The binder covered a face of β-strands and neighboring loops on its target, a DUF5666 domain-containing protein from Nitrospirota. Exposed nonpolar side chains lay there among histidines and charged groups.

Target sequence: MVSRLLLLTCFLISTTASAQDGGRHVLGTVTAIDEKHIEVRTPKGAAVSVKLTKQARFKDKDNPRSTEPPAVGDRVIIEATKENKILIAREVHYSSAAKKALLAAP

Starting binder, a 91-residue minibinder: SREERRRILRRLKERLIDLMFRLFDILDDIQEILNRVQNRERRRRRRNRQQQQQSAAEAAAIILQIMITIILRLMDILDAQLTAVTALLNQ

Structure prediction before any mutation:
């Protein structure tokens, strides 16, 4: 009855429960950014703050040679680690294609 | 070879990231459609208080919510895969 869904869920849980869950991804839309923090609204509506250090790398999906940080309104996938209840960005992948910004213009 | 395996993993990481962005775009589009359906239904309810069209709009909203749930579950699966690939590349 629910056997196939349960098997897939159990299999995925097994792989994710291995060594460490220090790596995770924060995805959503940038609501604020400065030199020390990037704030993101997730698809579920939660606000998440991620600390930016000089080790953080910015990768523009549409322009891989760019090193510019994302702007407010950009979509991001942030590879982060959690240290002492603080999320620290390792890489920030973002889309600088302003398709949503153009469509969202009032 | 070891070099070939690392190149495959990098390519996989890039494809997983691209797929994640595509799912996020789809999710946002579905949310916008849901928003428009609910706004139009509020205007129709003000005109016709007890119409069967209300239940059709409710069914559409339920289907869109199910699609949102499925997409969020897919994004969770991709997150786990991306995490595993990233860990292999960083060792």
């Amino acid at each position: 009855m629910v056997s196939r869904l349960l098997l897939l869920t159990c299999f995925l849980i097994s792989t994710t429960a291995s060594a460490q869950d220090g790596g995770r991804h924060v995805l959503g839309t940038v609501t604020a950014i400065d030199e020390k923090h990037i704030e993101v609204r997730t698809p579920k509506g939660a606000a998440v703050s991620v600390k930016l250090t000089k080790q953080a790398r910015f990768k523009d999906k549409d322009n891989p040679r760019s090193t510019e940080p994302p702007a407010v309104g950009d979509r991001v996938i942030i590879e982060a680690t959690k240290e002492n209840k603080i999320l620290i960005a390792r890489e920030v992948h973002y889309s600088s294609a302003a398709k949503k910004a153009l469509l969202a213009a009032p | 070879s070891r070099e070939e395996r690392r190149r495959i993993l990098r390519r996989l990481k890039e494809r997983l990231i691209d797929l994640m962005f595509r799912l996020f775009d789809i999710l946002d589009d579905i949310q916008e459609i849901l928003n428009r359906v609910q706004n139009r239904e509020r205007r129709r309810r003000r005109r016709n208080r007890q119409q069967q069209q209300q239940s059709a709009a409710e069914a559409a909203a339920i289907i869109l919510q199910i699609m949102i749930t499925i997409i969020l579950r897919l994004m969770d699966i991709l997150d786990a895969q991306l995490t595993a690939v990233t860990a292999l590349l960083n060792q």

Two binder helices met this face. The first laid M20, F21 and F24 across the target's L27, I77 and R75, while the second ran past the target's H25. All interfaces came from modelling, and all effects on binding were calculated from those models, not measured. Each round made paired substitutions in the template, meaning the best binder so far, which at first was the starting design.

Round 1 combined F24D and T86R. Binder F24 had rested on the target's L27, G28, P43 and R75, and binder T86 on its E79. Predicted affinity decreased sharply. D24 kept only target R75, through a salt bridge, while R86 reached target G23, R24, H25 and E79 and hydrogen-bonded to the R24 backbone. These polar gains may not have repaid the loss of the ring's nonpolar contact.

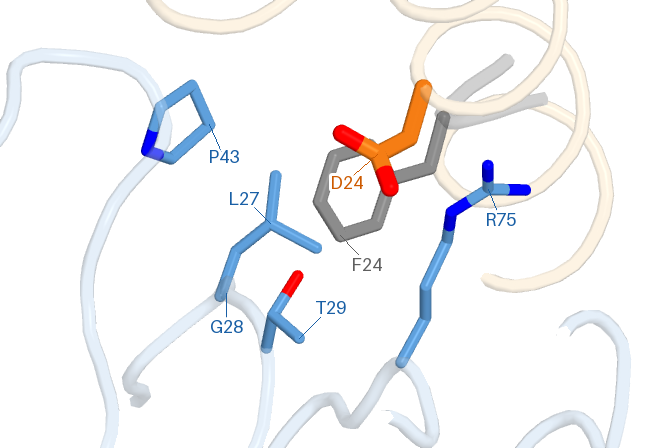
F24D beside target L27, G28, P43 and R75, with the old side chain gray, the new one orange and target residues blue. Throughout, dashed lines are the polar contacts of just the one model drawn; some don't hold up in repeat predictions, and the text doesn't count them.

Round 2 tried F24N, at the same ring, with D79A, which removed a hydrogen bond to target H25. The pair was predicted to be harmless, though no improvement, and the template stayed. N24 touched only target L27, and A79 had no lasting partner. The contacts did not explain why these losses cost so little.

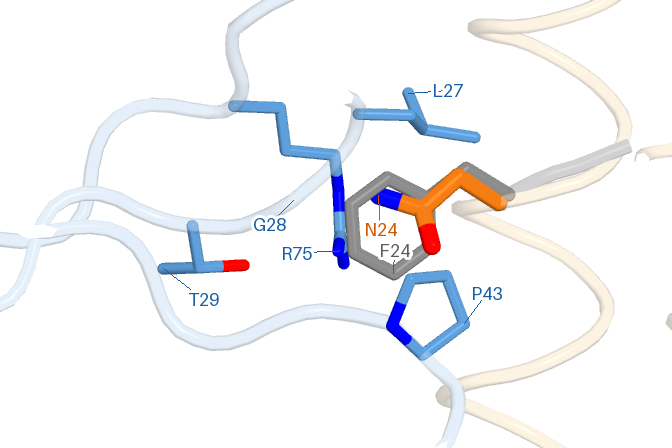
F24N with target L27, G28, T29, P43 and R75.

Round 3 introduced M20K and T83N. Binder M20 had lain against target L27 and I77, and binder T83 had hydrogen-bonded to target H25. This was predicted to be harmful. Both new residues kept those partners, but the binder moved and its D79 lost the hydrogen bond to target H25. A lysine's charge may have been a poor match for nonpolar neighbors.

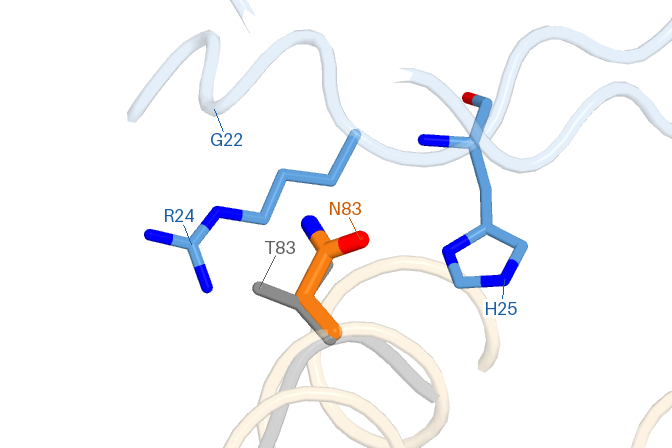
T83N near target G22, R24 and H25, with the old binder overlaid on the new pose.

Round 4 changed the same positions with M20I and T83D. Predicted affinity increased greatly, and this design became the template. I20 stayed on target L27 and I77. D83 met target G23 and R24 and hydrogen-bonded to both the backbone and side chain of H25. Neighboring contacts rearranged, with binder I17 gaining target I77 and binder M75 moving from target L27 to P43. A branched hydrophobe and a carboxylate able to accept several hydrogen bonds plausibly suited these sites, though their contributions could not be separated.

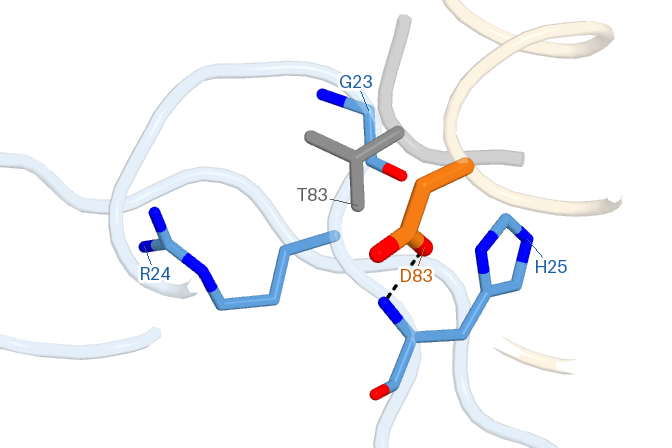
T83D with target G23, R24 and H25.

In round 5, F24N was paired with M75Q. Both original side chains had touched target P43, and F24 also L27, G28 and R75. Predicted affinity decreased. N24 held only target R75, Q75 merely grazed target L27 and P43, and the binder shifted, breaking its K13 salt bridge to target E91. The amides probably covered the proline's surroundings less well than the hydrophobes had.

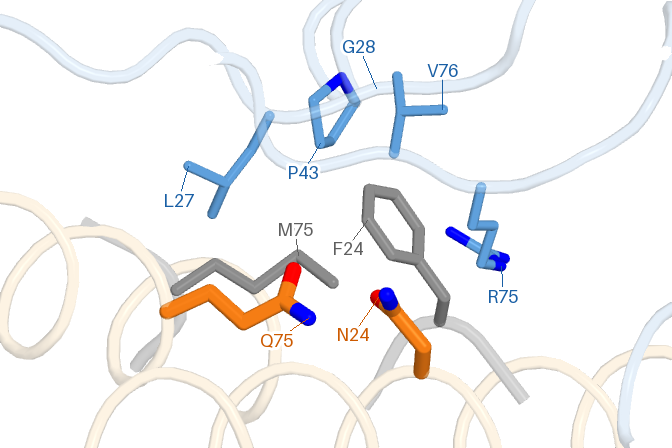
F24N and M75Q among target L27, G28, P43, R75 and V76.

Round 6 joined F24N to L72I, replacing the ring and a leucine that also leaned on target P43. The combination was predicted to be harmful. I72 touched target P43 and K44, but N24 again retained only target R75, and binder T86 lost a hydrogen bond to target H25. Since the isoleucine preserved contact, the missing ring seemed the likelier cause.

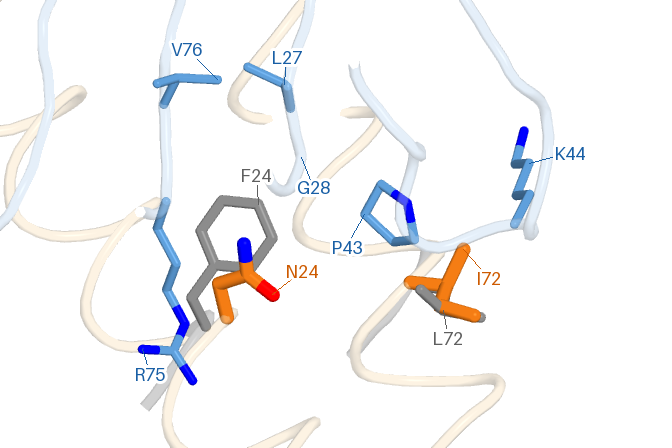
F24N and L72I with target L27, G28, P43, K44 and R75.

Round 7 made R5M and E32V, at first-helix positions with no persistent target contact. Predicted affinity was essentially unchanged, and the template was kept. Neither new residue reached the target, which probably explained the indifference. The binder's K13 bridge to target E91 and its T86 hydrogen bond to target H25 both lapsed without evident cost.

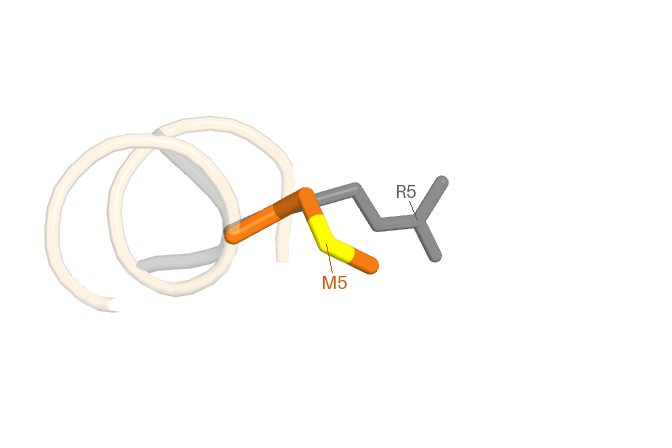
R5M, with the old binder overlaid on the new pose and no target residue near enough to draw.

Round 8 brought I20L and D83T. Binder I20 had sat on target L27 and I77, and D83 had hydrogen-bonded to target H25 beside G23 and R24. Predicted affinity went down. L20 kept the same partners, but T83 only brushed that stretch of the target, and the binder shifted, its D25 pairing with target K100. The lost hydrogen bonds offered the clearest explanation, although leucine's different shape could also have mattered.

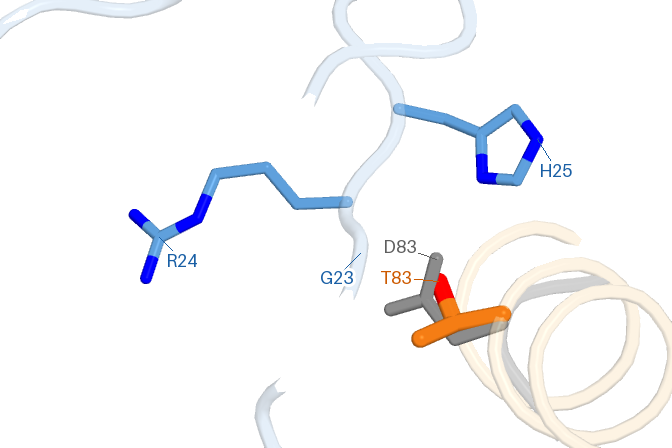
D83T by target G23, R24 and H25, with the old binder overlaid on the new pose.

Round 9 tested E14S and F21L. Binder E14 had no regular partner, whereas F21 had spread over target K61, R75, V76, I77, H93, Y94 and S95. The substitutions were predicted to be harmless but not helpful, so neither was retained. S14 remained free, L21 kept target R75, V76, I77 and Y94, and binder D25 and D28 settled against target R75. A smaller hydrophobe apparently sufficed at position 21.

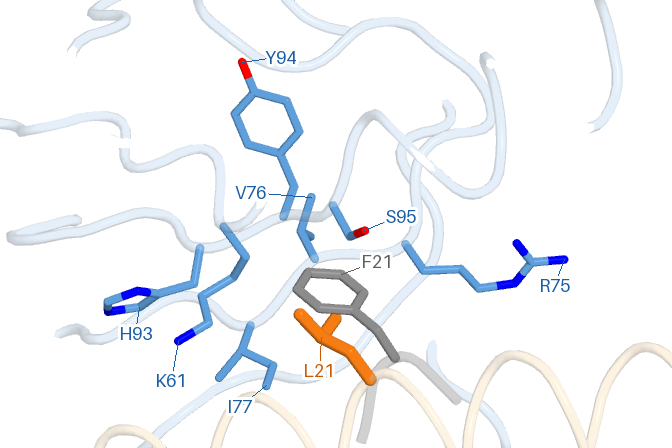
F21L with target K61, R75, V76, I77, H93, Y94 and S95.

Round 10 combined I20M, at the contact with target L27 and I77, and L82Y, where leucine had rested against target H25. A large decrease in predicted affinity followed. M20 exchanged target L27 for H25, and Y82 stayed by H25 while hydrogen-bonding to target E79. The binder shifted, and its D83 lost the bond to the target's H25 backbone. The bulkier tyrosine or the more flexible methionine may have disturbed the fit.

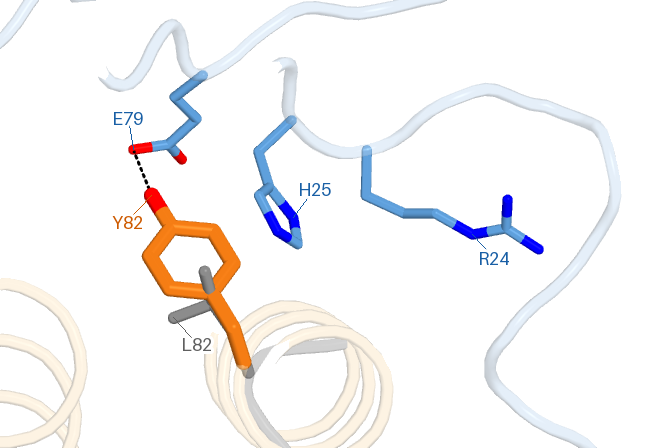
L82Y near target R24, H25 and E79, with the old binder overlaid on the new pose.

In round 11 the substitutions were K13R and D18A. Binder K13 had formed salt bridges with target E79 and E91, and D18 had lightly touched target K61. Predicted affinity hardly moved, leaving the template in place. R13 only skimmed the glutamates, and A18 had no stable contact. These charge pairs probably contributed little, as is common where water competes for them.

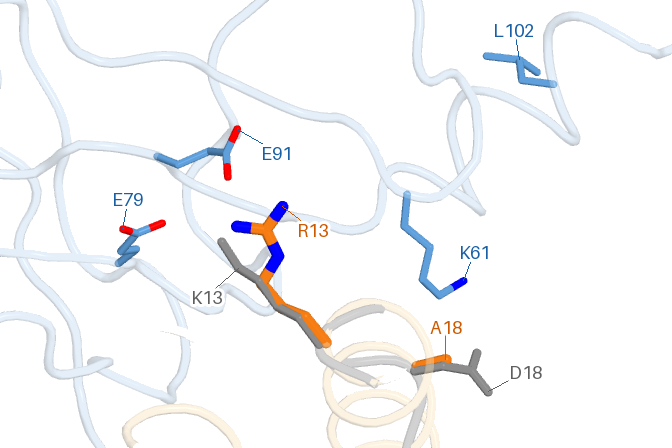
K13R and D18A with target K61, E79, E91 and L102.

Round 12 made F21M and D25E. The ring had spanned the target patch around R75, I77 and Y94, while binder D25 had no consistent contact in this template. The pair was predicted to be helpful and was carried forward in a new template. M21 kept those same target residues, and E25 reached R75. Binder D28 also settled on target R75, binder L27 on P43 and binder L72 on K44. The pliable methionine and longer acid may together have let the helix seat better.

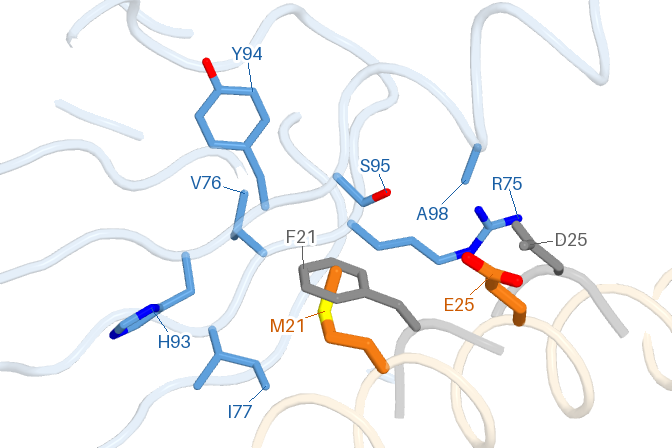
F21M and D25E with target R75, V76, I77, H93, Y94 and S95.

Round 13 paired F24N with Q31E. Binder F24 now lay on target G28, P43 and R75, and Q31 just reached P43. This was predicted to be very harmful. N24 kept only target R75, and E31 made no lasting contact. Binder L27 and M75 both left target P43, and binder M21 left R75, suggesting that the ring had supported the surrounding packing in this template.

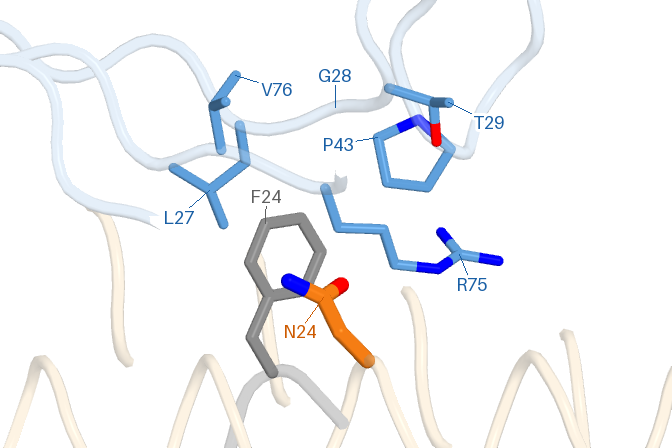
F24N with target L27, G28, T29, P43, R75 and V76.

Round 14 introduced R36K and I71T, neither at a position in steady contact with the target. Predicted affinity decreased. The new residues did not engage the target either, so the contacts gave no explanation. An effect on the binder's own fold was possible, since threonine is less hydrophobic than isoleucine and a poorer helix former.

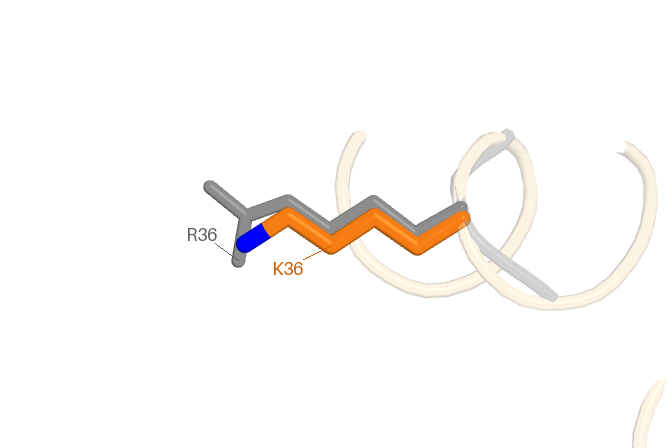
R36K, with the old binder overlaid on the new pose and no target residue within drawing range.

Round 15 took F24N together with L74K. The ring had covered target G28, P43 and R75, while binder L74 had no regular target partner. The result was a steep fall in predicted affinity. N24 was left with target R75 alone, and K74 stayed clear of the target. Lost nonpolar contact probably contributed, and the lysine might also have upset packing within the binder.

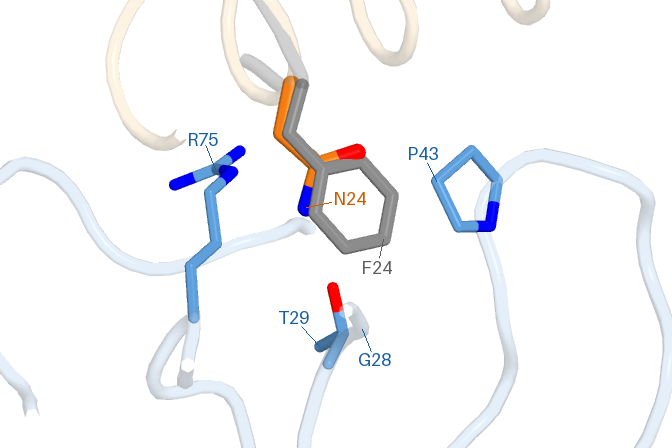
F24N by target G28, T29, P43 and R75, with the old binder overlaid on the new pose.

Round 16 applied M21N and F24V. Binder M21 had contacted target R75, I77 and Y94, and F24 the adjoining G28, P43 and R75. Predicted affinity decreased greatly, and the variant could not be placed reliably on the target, so its contacts were unknown. Making one central hydrophobe polar while shrinking its neighbor may have left too little surface to anchor the helix.

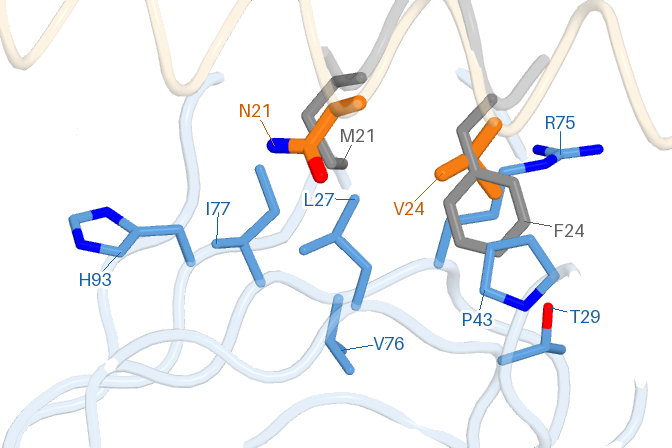
M21N and F24V overlaid on the earlier design's pose, with target L27, P43, R75, I77 and H93.

Round 17 made L72M and L82E. Binder L72 had touched target P43 and K44, and L82 target H25. The pair was predicted to be strongly harmful. M72 kept only slight contact with target K44, while E82 stayed on target H25 but came close to the like charge of target E79. The binder shifted, losing its D76 salt bridge to target K44 and its D83 bond to the target's H25 backbone. Repulsion between the glutamates was a plausible cause.

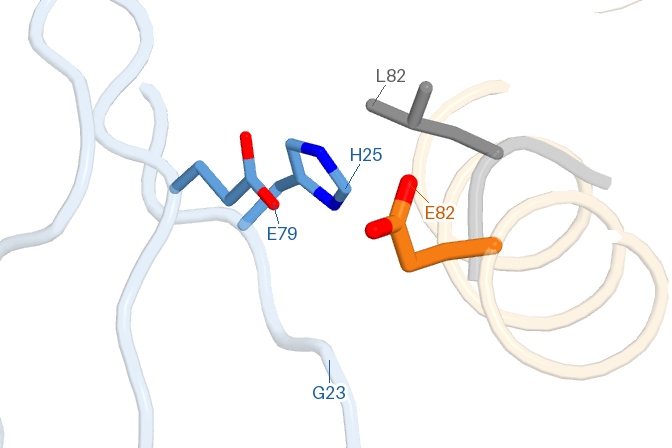
L82E near target G23, H25 and E79, with the old binder overlaid on the new pose.

The best design overall was the template from round 12, carrying M20I, F21M, D25E and T83D. Its modelled interface was confident, and its predicted affinity was far above that of the start.

Final binder: SREERRRILRRLKERLIDLIMRLFEILDDIQEILNRVQNRERRRRRRNRQQQQQSAAEAAAIILQIMITIILRLMDILDAQLDAVTALLNQ

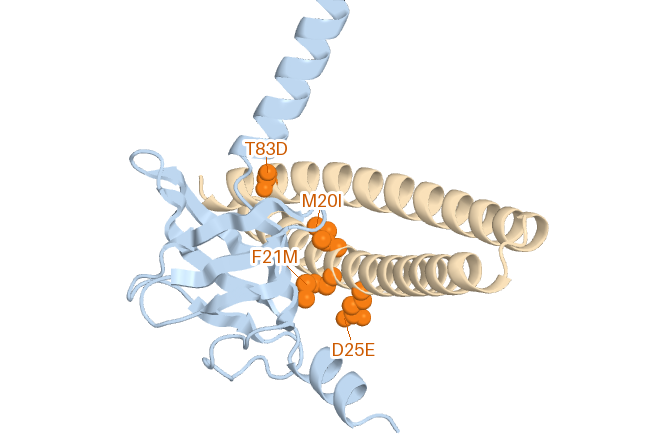
The whole final complex, with the target pale blue, the binder pale orange and side chains that differ from the start as orange spheres.

Taken together, the predictions favored a nonpolar center with well-placed acids around it, although paired substitutions left individual contributions uncertain. At binder position 20 they favored isoleucine against target L27 and I77. Position 21 suited a hydrophobe over target R75, I77 and Y94, with no need for a ring, and the best design had methionine. Position 24 was best left as phenylalanine over target G28, P43 and R75: asparagine was tolerated only alongside D79A in the starting design, and every other replacement was part of a harmful pair. Binder L72 and M75 completed the cover of target P43.

Among polar contacts, the predictions favored aspartate at binder position 83, hydrogen-bonded to the backbone and side chain of target H25, and acids at binder positions 25 and 28 beside target R75. The charge pairs of binder K13 and D18 appeared dispensable. The models disfavored designs that made the nonpolar center polar, put tyrosine or glutamate in place of binder L82 near target E79, or made binder I71 or L74 polar, even though neither steadily touched the target.